Engineer: The binder covers a patch of strands, loops and short helices on pyridoxamine 5'-phosphate oxidase from an Acidimicrobiaceae bacterium.

The target is: MSRRDQVRMTDQEIADFLAEPHLCRIGTIGPKRPGGAPNTVHLVAMNYGFLDGLPAFWTYKKAQKTKNLERDPSISMLVDTGVLYPELKGVSIQGRGELIYDEDAVLALADSLAERYGLPDDARASAPKRAVVRVIADKTMSWDHAKLDGNY

The starting 66-residue minibinder is: MTPEEKKEDEKKEDEIIDTAIKLVDNKAPLEERRAFKKKAMSDPIDAKHLEKLMAEGPEFAEALAV

Folding the sequences together gives this model.
């Protein structure tokens, strides 16, 4: 059994880990660069919640990550913890970011964020200026080095 | 708050949000981010809106904790 197989989480373990209020990192495909160079990669730290059982976050309609996803729905979402090798734990999702502009969806996501992290009392007032991004996973990778049980 | 004051408050909020988005998205240098924060904090209405934006999560808090 490979070390990658030893540390892989089950579907339930992934769900439990994502349910914990961790910081995530969101990657999107940035604008084209001059001279035909490859597109930039835009990366941002986000709080996330859940909409209809899927990981989701909110974003201002004018933000670069929103414009990126309007052009190209490709998204990466990383949630990880730990610094030292025996403590490493994470989930990496590669997929598509679904933009949802419906204000009721934005308010539902705000409720998830408030429950998970807290929000300022009047944060929901920004809902007309926001969209939800719901993460649709195409490929999920995971690791929990506690499963090595000291066998480095 | 009068209708005129509410309209001015909303205008200031939009300007703070728009500028903050540009600074984050353009990865503005530290000096530019500090200048924006200093200017915003000199006006009670702008300061209120900047503080709300930073309290909403890491996207703006990390960039504007200068």

How do they meet?

Analyst: Structures and binding outcomes here are all computed, not measured. Binder helices 1, 3 and 4 gather around target Tyr60, which is flanked by the charged Lys62, Lys65, Asp122, Lys129 and Arg130. Each trial is compared with the reference, the best design so far.

Engineer: Will p.Lys52Leu/p.Pro58His/p.Glu62Arg let the binder engage the target more strongly?

Analyst: No, less strongly, by prediction, and no reliable complex emerges. Leucine cannot keep binder Lys52's salt bridge to target Asp122, and histidine may crowd the spot where binder Pro58 meets target Leu23 and Ala45 through Asn47. Binder Glu62 only grazes the target.

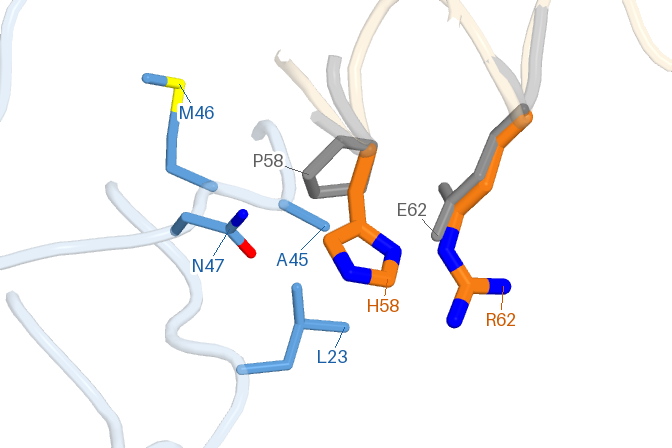
Substitutions p.Pro58His/p.Glu62Arg near target Leu23 and Ala45, with old side chains gray, new ones orange and target residues blue. Throughout, dashed lines are the polar contacts of just the one model drawn; the text counts only contacts that most of the models share.

Engineer: Is binding preserved, improved or reduced following p.Lys52Gly/p.Glu56Arg?

Analyst: Reduced, in the model, with no dependable pose. Both helix 3 residues give up salt bridges, to target Asp122 and Arg130 respectively. The new arginine may repel Arg130, and glycine may loosen the helix.

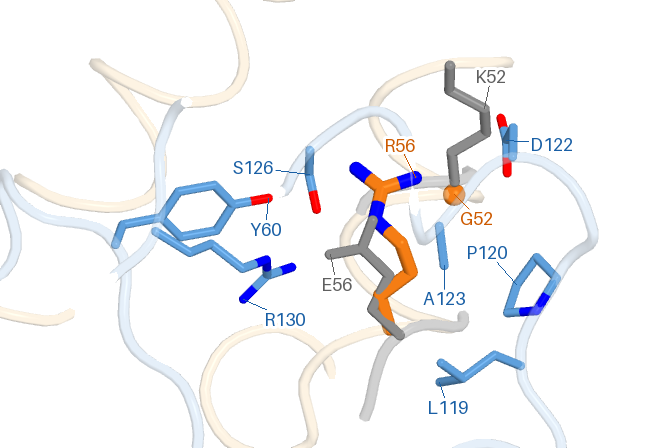
Substitutions p.Lys52Gly/p.Glu56Arg near target Asp122 and Arg130.

Engineer: Should p.Ile17Met/p.Asp25Gln be avoided?

Analyst: Yes, predicted binding drops sharply and the placement becomes uncertain. On binder helix 1, Ile17 rests against target Tyr60, while Asp25 hydrogen-bonds to the backbone of target Gln64. Longer, more flexible replacements may spoil either fit.

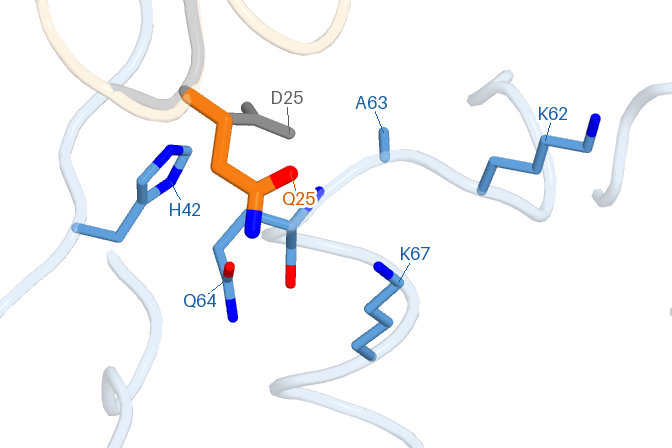
Substitution p.Asp25Gln near target Gln64, laid onto the earlier design's pose.

Engineer: Consider p.Lys52Asn/p.Glu56Met. Does it raise, lower or preserve binding?

Analyst: It raises predicted binding and becomes the reference. Binder Asn52 replaces the salt bridge to target Asp122 with a hydrogen bond and touches target Pro120. Binder Met56 loses the Arg130 bridge but still lies against target Pro120 and Ala123, a nonpolar spot that plausibly suits it better than glutamate.

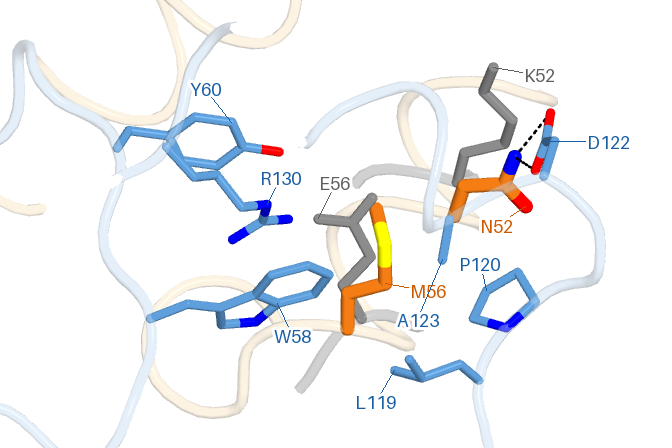
Substitutions p.Lys52Asn/p.Glu56Met near target Pro120, Asp122 and Ala123.

Engineer: Would p.Ile17Met/p.Phe60Val hurt how this binder sticks?

Analyst: Yes, it is predicted to hurt badly, leaving no trustworthy pose. Binder Ile17 and Phe60 both press on target Tyr60. Valine may be too small to replace the ring, and methionine may fit differently from branched isoleucine.

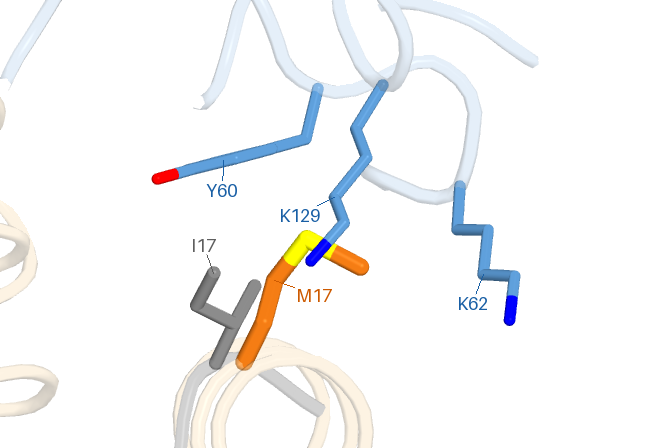
Substitution p.Ile17Met near target Tyr60.

Engineer: Will p.Asp14Glu/p.Asp18Pro strengthen engagement?

Analyst: No, modelled binding is far weaker, without a settled pose. These binder aspartates pair with target Lys129 and Lys62 respectively. Glutamate keeps its charge, whereas proline removes one and probably distorts helix 1.

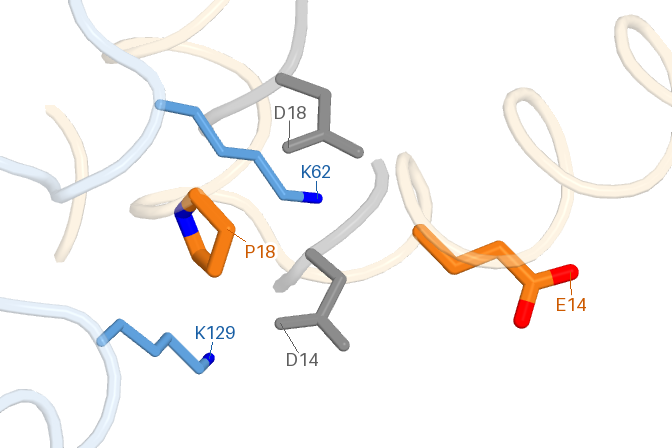
Substitutions p.Asp14Glu/p.Asp18Pro near target Lys129 and Lys62, laid onto the earlier design's pose.

Engineer: What happens to binding following p.Lys48Tyr/p.Glu59Phe/p.Glu62Val?

Analyst: It is greatly reduced in the prediction, and the docking is unreliable. Binder Glu59, on helix 4, touches target Val44 and Met46, makes a backbone hydrogen bond with Ala45 and pairs with Lys65. Phenylalanine cannot supply that charge, a likely culprit since binder Lys48 and Glu62 make little or no contact.

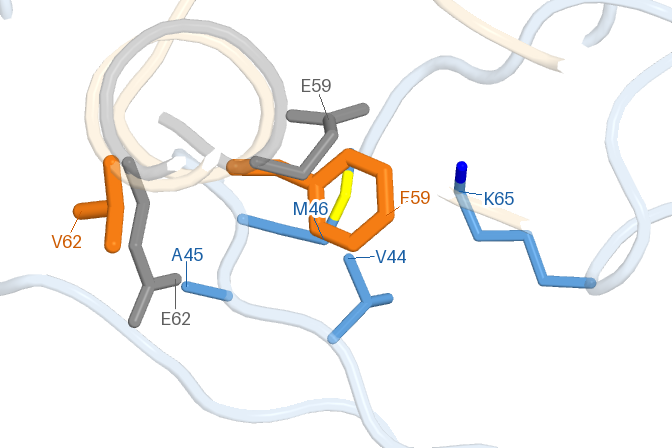
Substitutions p.Glu59Phe/p.Glu62Val near target Val44, Ala45, Met46 and Lys65, laid onto the earlier design's pose.

Engineer: Should p.Asp18Glu/p.Lys27Trp be avoided?

Analyst: Yes, expected binding drops. Binder Glu18 keeps the salt bridge to target Lys62, and Trp27, in a binder loop, loses only the lysine's faint touch on target Leu43. The contacts don't explain the decline.

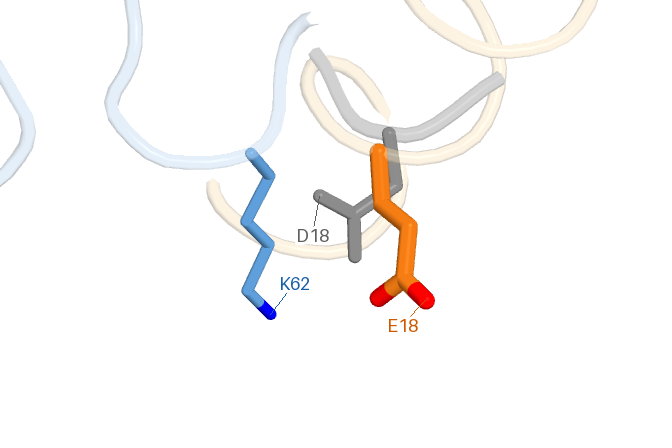
Substitution p.Asp18Glu near target Lys62.

Engineer: Consider p.Ile17Val/p.Ile21Met/p.Met56Leu. Which way does binding move?

Analyst: Steeply down, as modelled, with no convincing complex. Both binder isoleucines cover target Tyr60, with Ile21 also meeting Lys62 and Ala63, while binder Met56 covers target Pro120 and Ala123. All the replacements are nonpolar, so shape probably matters somewhere among them.

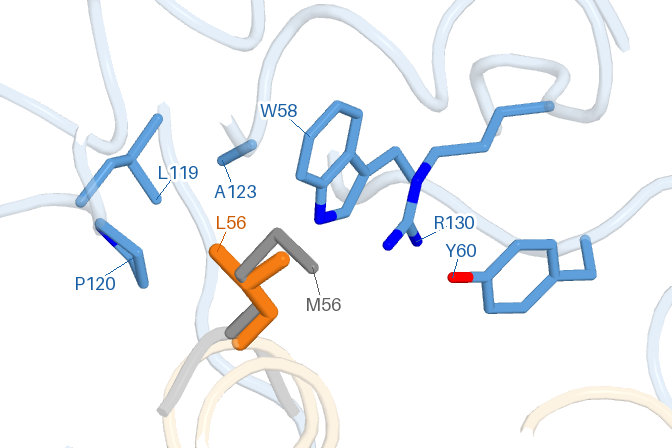
Substitution p.Met56Leu near target Pro120 and Ala123.

Engineer: Would p.Asn52Lys/p.Pro58Ala hurt?

Analyst: No, it should help, by prediction, and it becomes the reference. Binder Lys52 regains its salt bridge to target Asp122 and retains the Pro120 contact. Binder Ala58 touches less than proline but stays on target Leu23 and forms a backbone hydrogen bond to Asn47, plausibly using the amide hydrogen that proline lacks. Elsewhere, binder Lys27 gains a hydrogen bond to target Leu43's backbone, while binder Glu13 loses its bridge to target Lys129.

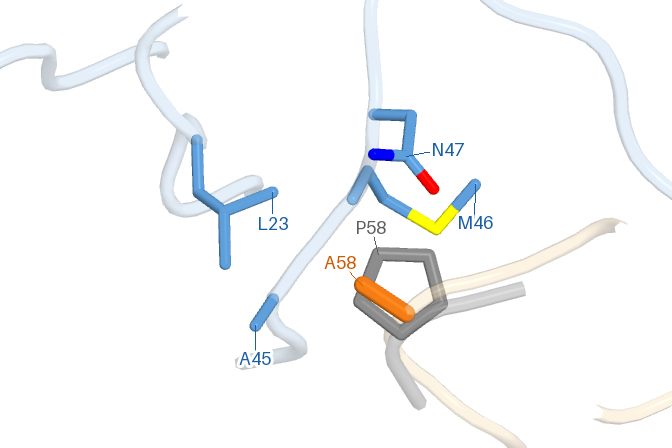
Substitution p.Pro58Ala near target Leu23 and Asn47.

Engineer: Will p.Asp25Asn/p.Lys52Gln give a stronger hold?

Analyst: No, a much weaker one is predicted, and the pose is in doubt. Neutralizing binder Asp25 may weaken its hydrogen bond to target Gln64's backbone. Binder Gln52 cannot form a salt bridge with target Asp122, but neutral Asn52 works in an earlier reference, so charge loss there is an incomplete explanation.

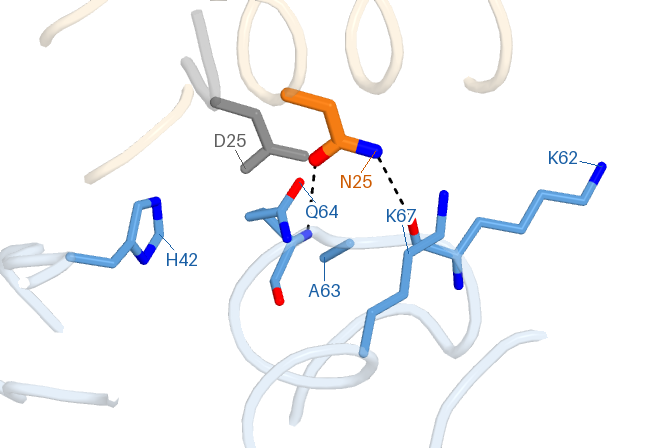
Substitution p.Asp25Asn near target Gln64.

Engineer: Is binding preserved, improved or reduced following p.Glu15Ala/p.Lys27Asn/p.Gly57Asp?

Analyst: Improved, in the model, so all three carry forward into the reference. Where binder Gly57 merely brushes target Asn47, Asp57 reaches from its loop to hydrogen-bond with target Trp58 and pair with Arg130. That likely drives the gain, though it isn't tested alone. Binder position 15 stays out of contact, and Asn27 gives up the bond to target Leu43.

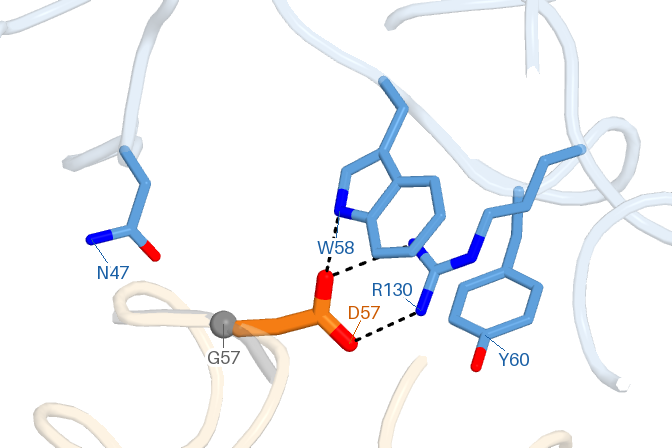
Substitution p.Gly57Asp near target Trp58 and Arg130.

Engineer: Should p.Ala20Leu/p.Lys38Arg be avoided?

Analyst: Not necessarily; it is predicted to be neutral, and the reference stays. Neither position, on binder helices 1 and 2, holds the target before or after, though binder Leu53 loses contact with target Tyr60.

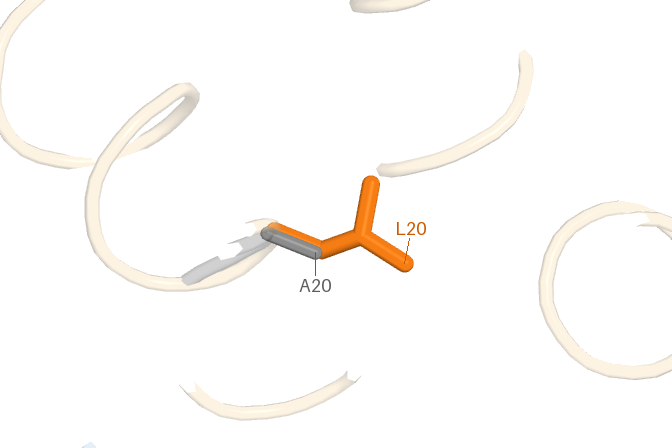
Substitution p.Ala20Leu, with no target residue close enough to draw.

Engineer: Consider p.Pro3Glu/p.His49Phe. Does it raise, lower or preserve binding?

Analyst: It preserves computed binding and isn't kept. Neither position, on binder helices 1 and 3, makes lasting target contact. Binder Glu62 settles against target Ala45 without evident benefit.

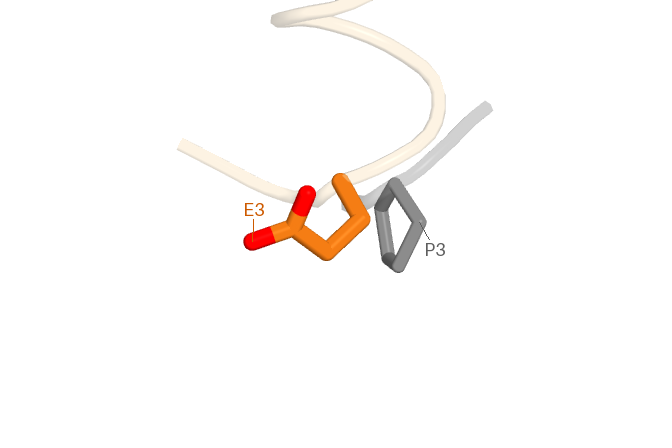
Substitution p.Pro3Glu, with no target residue close enough to draw.

Engineer: Would p.Asp18Glu/p.Met56Val/p.Phe60Val hurt?

Analyst: Yes, a large loss is predicted, with no credible pose. The short valines probably leave gaps where binder Met56 meets target Pro120 and Ala123 and binder Phe60 meets target Tyr60. Binder Glu18 can reach target Lys62, as seen earlier, but isn't thereby shown to be harmless.

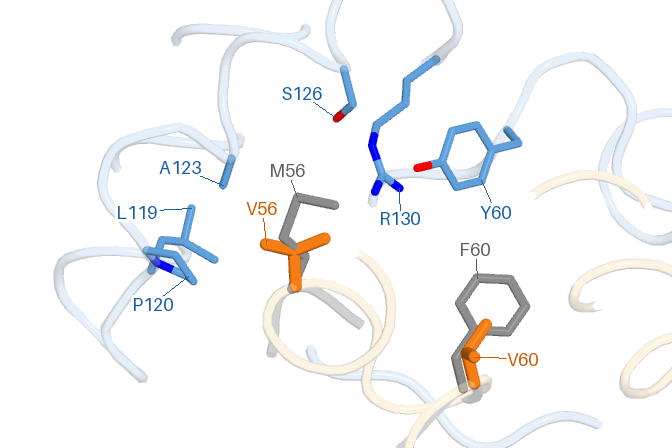
Substitutions p.Met56Val/p.Phe60Val near target Tyr60, Pro120 and Ala123.

Engineer: Will p.Lys12Met/p.Lys38Arg let it engage more strongly?

Analyst: No, about as strongly, by prediction, so the reference stands. These positions on binder helices 1 and 2 remain without stable target contacts.

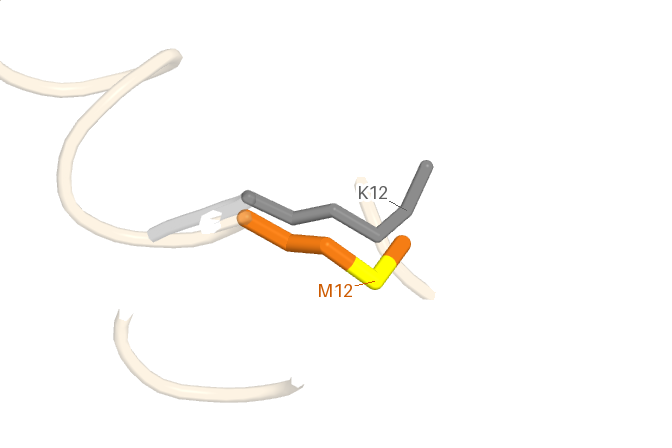
Substitution p.Lys12Met, with no target residue close enough to draw.

Engineer: How does binding fare following p.Met56Glu/p.Asp57Gln?

Analyst: It is much reduced in the model. Binder Glu56 keeps target Pro120 and Ala123 and takes over the Arg130 salt bridge. Binder Gln57 hydrogen-bonds to Arg130 and touches target Met46 but loses Trp58, and binder Glu59 slips off target Val44. Apparently it matters which position supplies the acid.

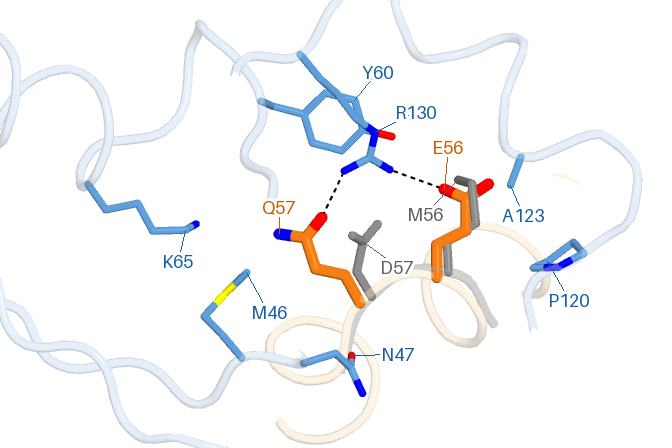
Substitutions p.Met56Glu/p.Asp57Gln near target Met46, Pro120, Ala123 and Arg130.

Engineer: Which design is best overall?

Analyst: The one carrying p.Glu15Ala/p.Lys27Asn/p.Glu56Met/p.Gly57Asp/p.Pro58Ala, with Lys52 restored. It has a confidently modelled interface and far better predicted binding than the start.

Its sequence is: MTPEEKKEDEKKEDAIIDTAIKLVDNNAPLEERRAFKKKAMSDPIDAKHLEKLMAMDAEFAEALAV

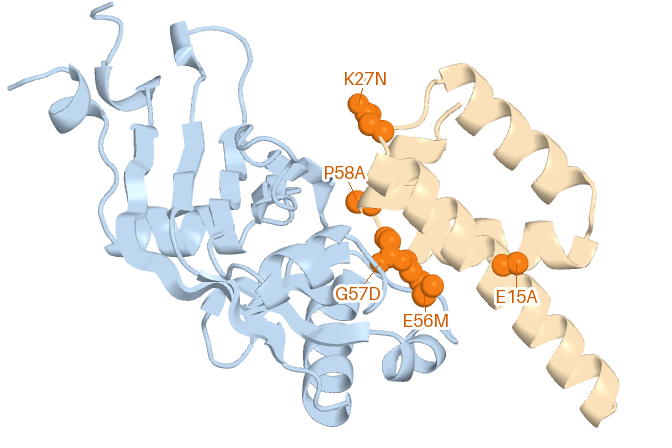
The whole final complex, with the target pale blue, the binder pale orange and side chains that differ from the start as orange spheres.

Engineer: What does this target want from a binder?

Analyst: The predictions favor nonpolar cover for target Tyr60 from binder Ile17, Ile21, Leu53 and Phe60, and for target Pro120 from binder Ala55 and Met56. Around that, they favor binder acids at 14, 18, 57 and 59, facing target Lys129, Lys62, Arg130 and Lys65 respectively. Binder Asp25 suits target Gln64's backbone, binder Lys52 suits target Asp122, and a small residue with a free backbone amide suits binder position 58.

They disfavor shrinking or reshaping the nonpolar contacts, putting proline within helix 1, removing the interface acids, and moving the acid from 57 back to 56. Since every trial combines substitutions, these preferences for individual positions remain inferences.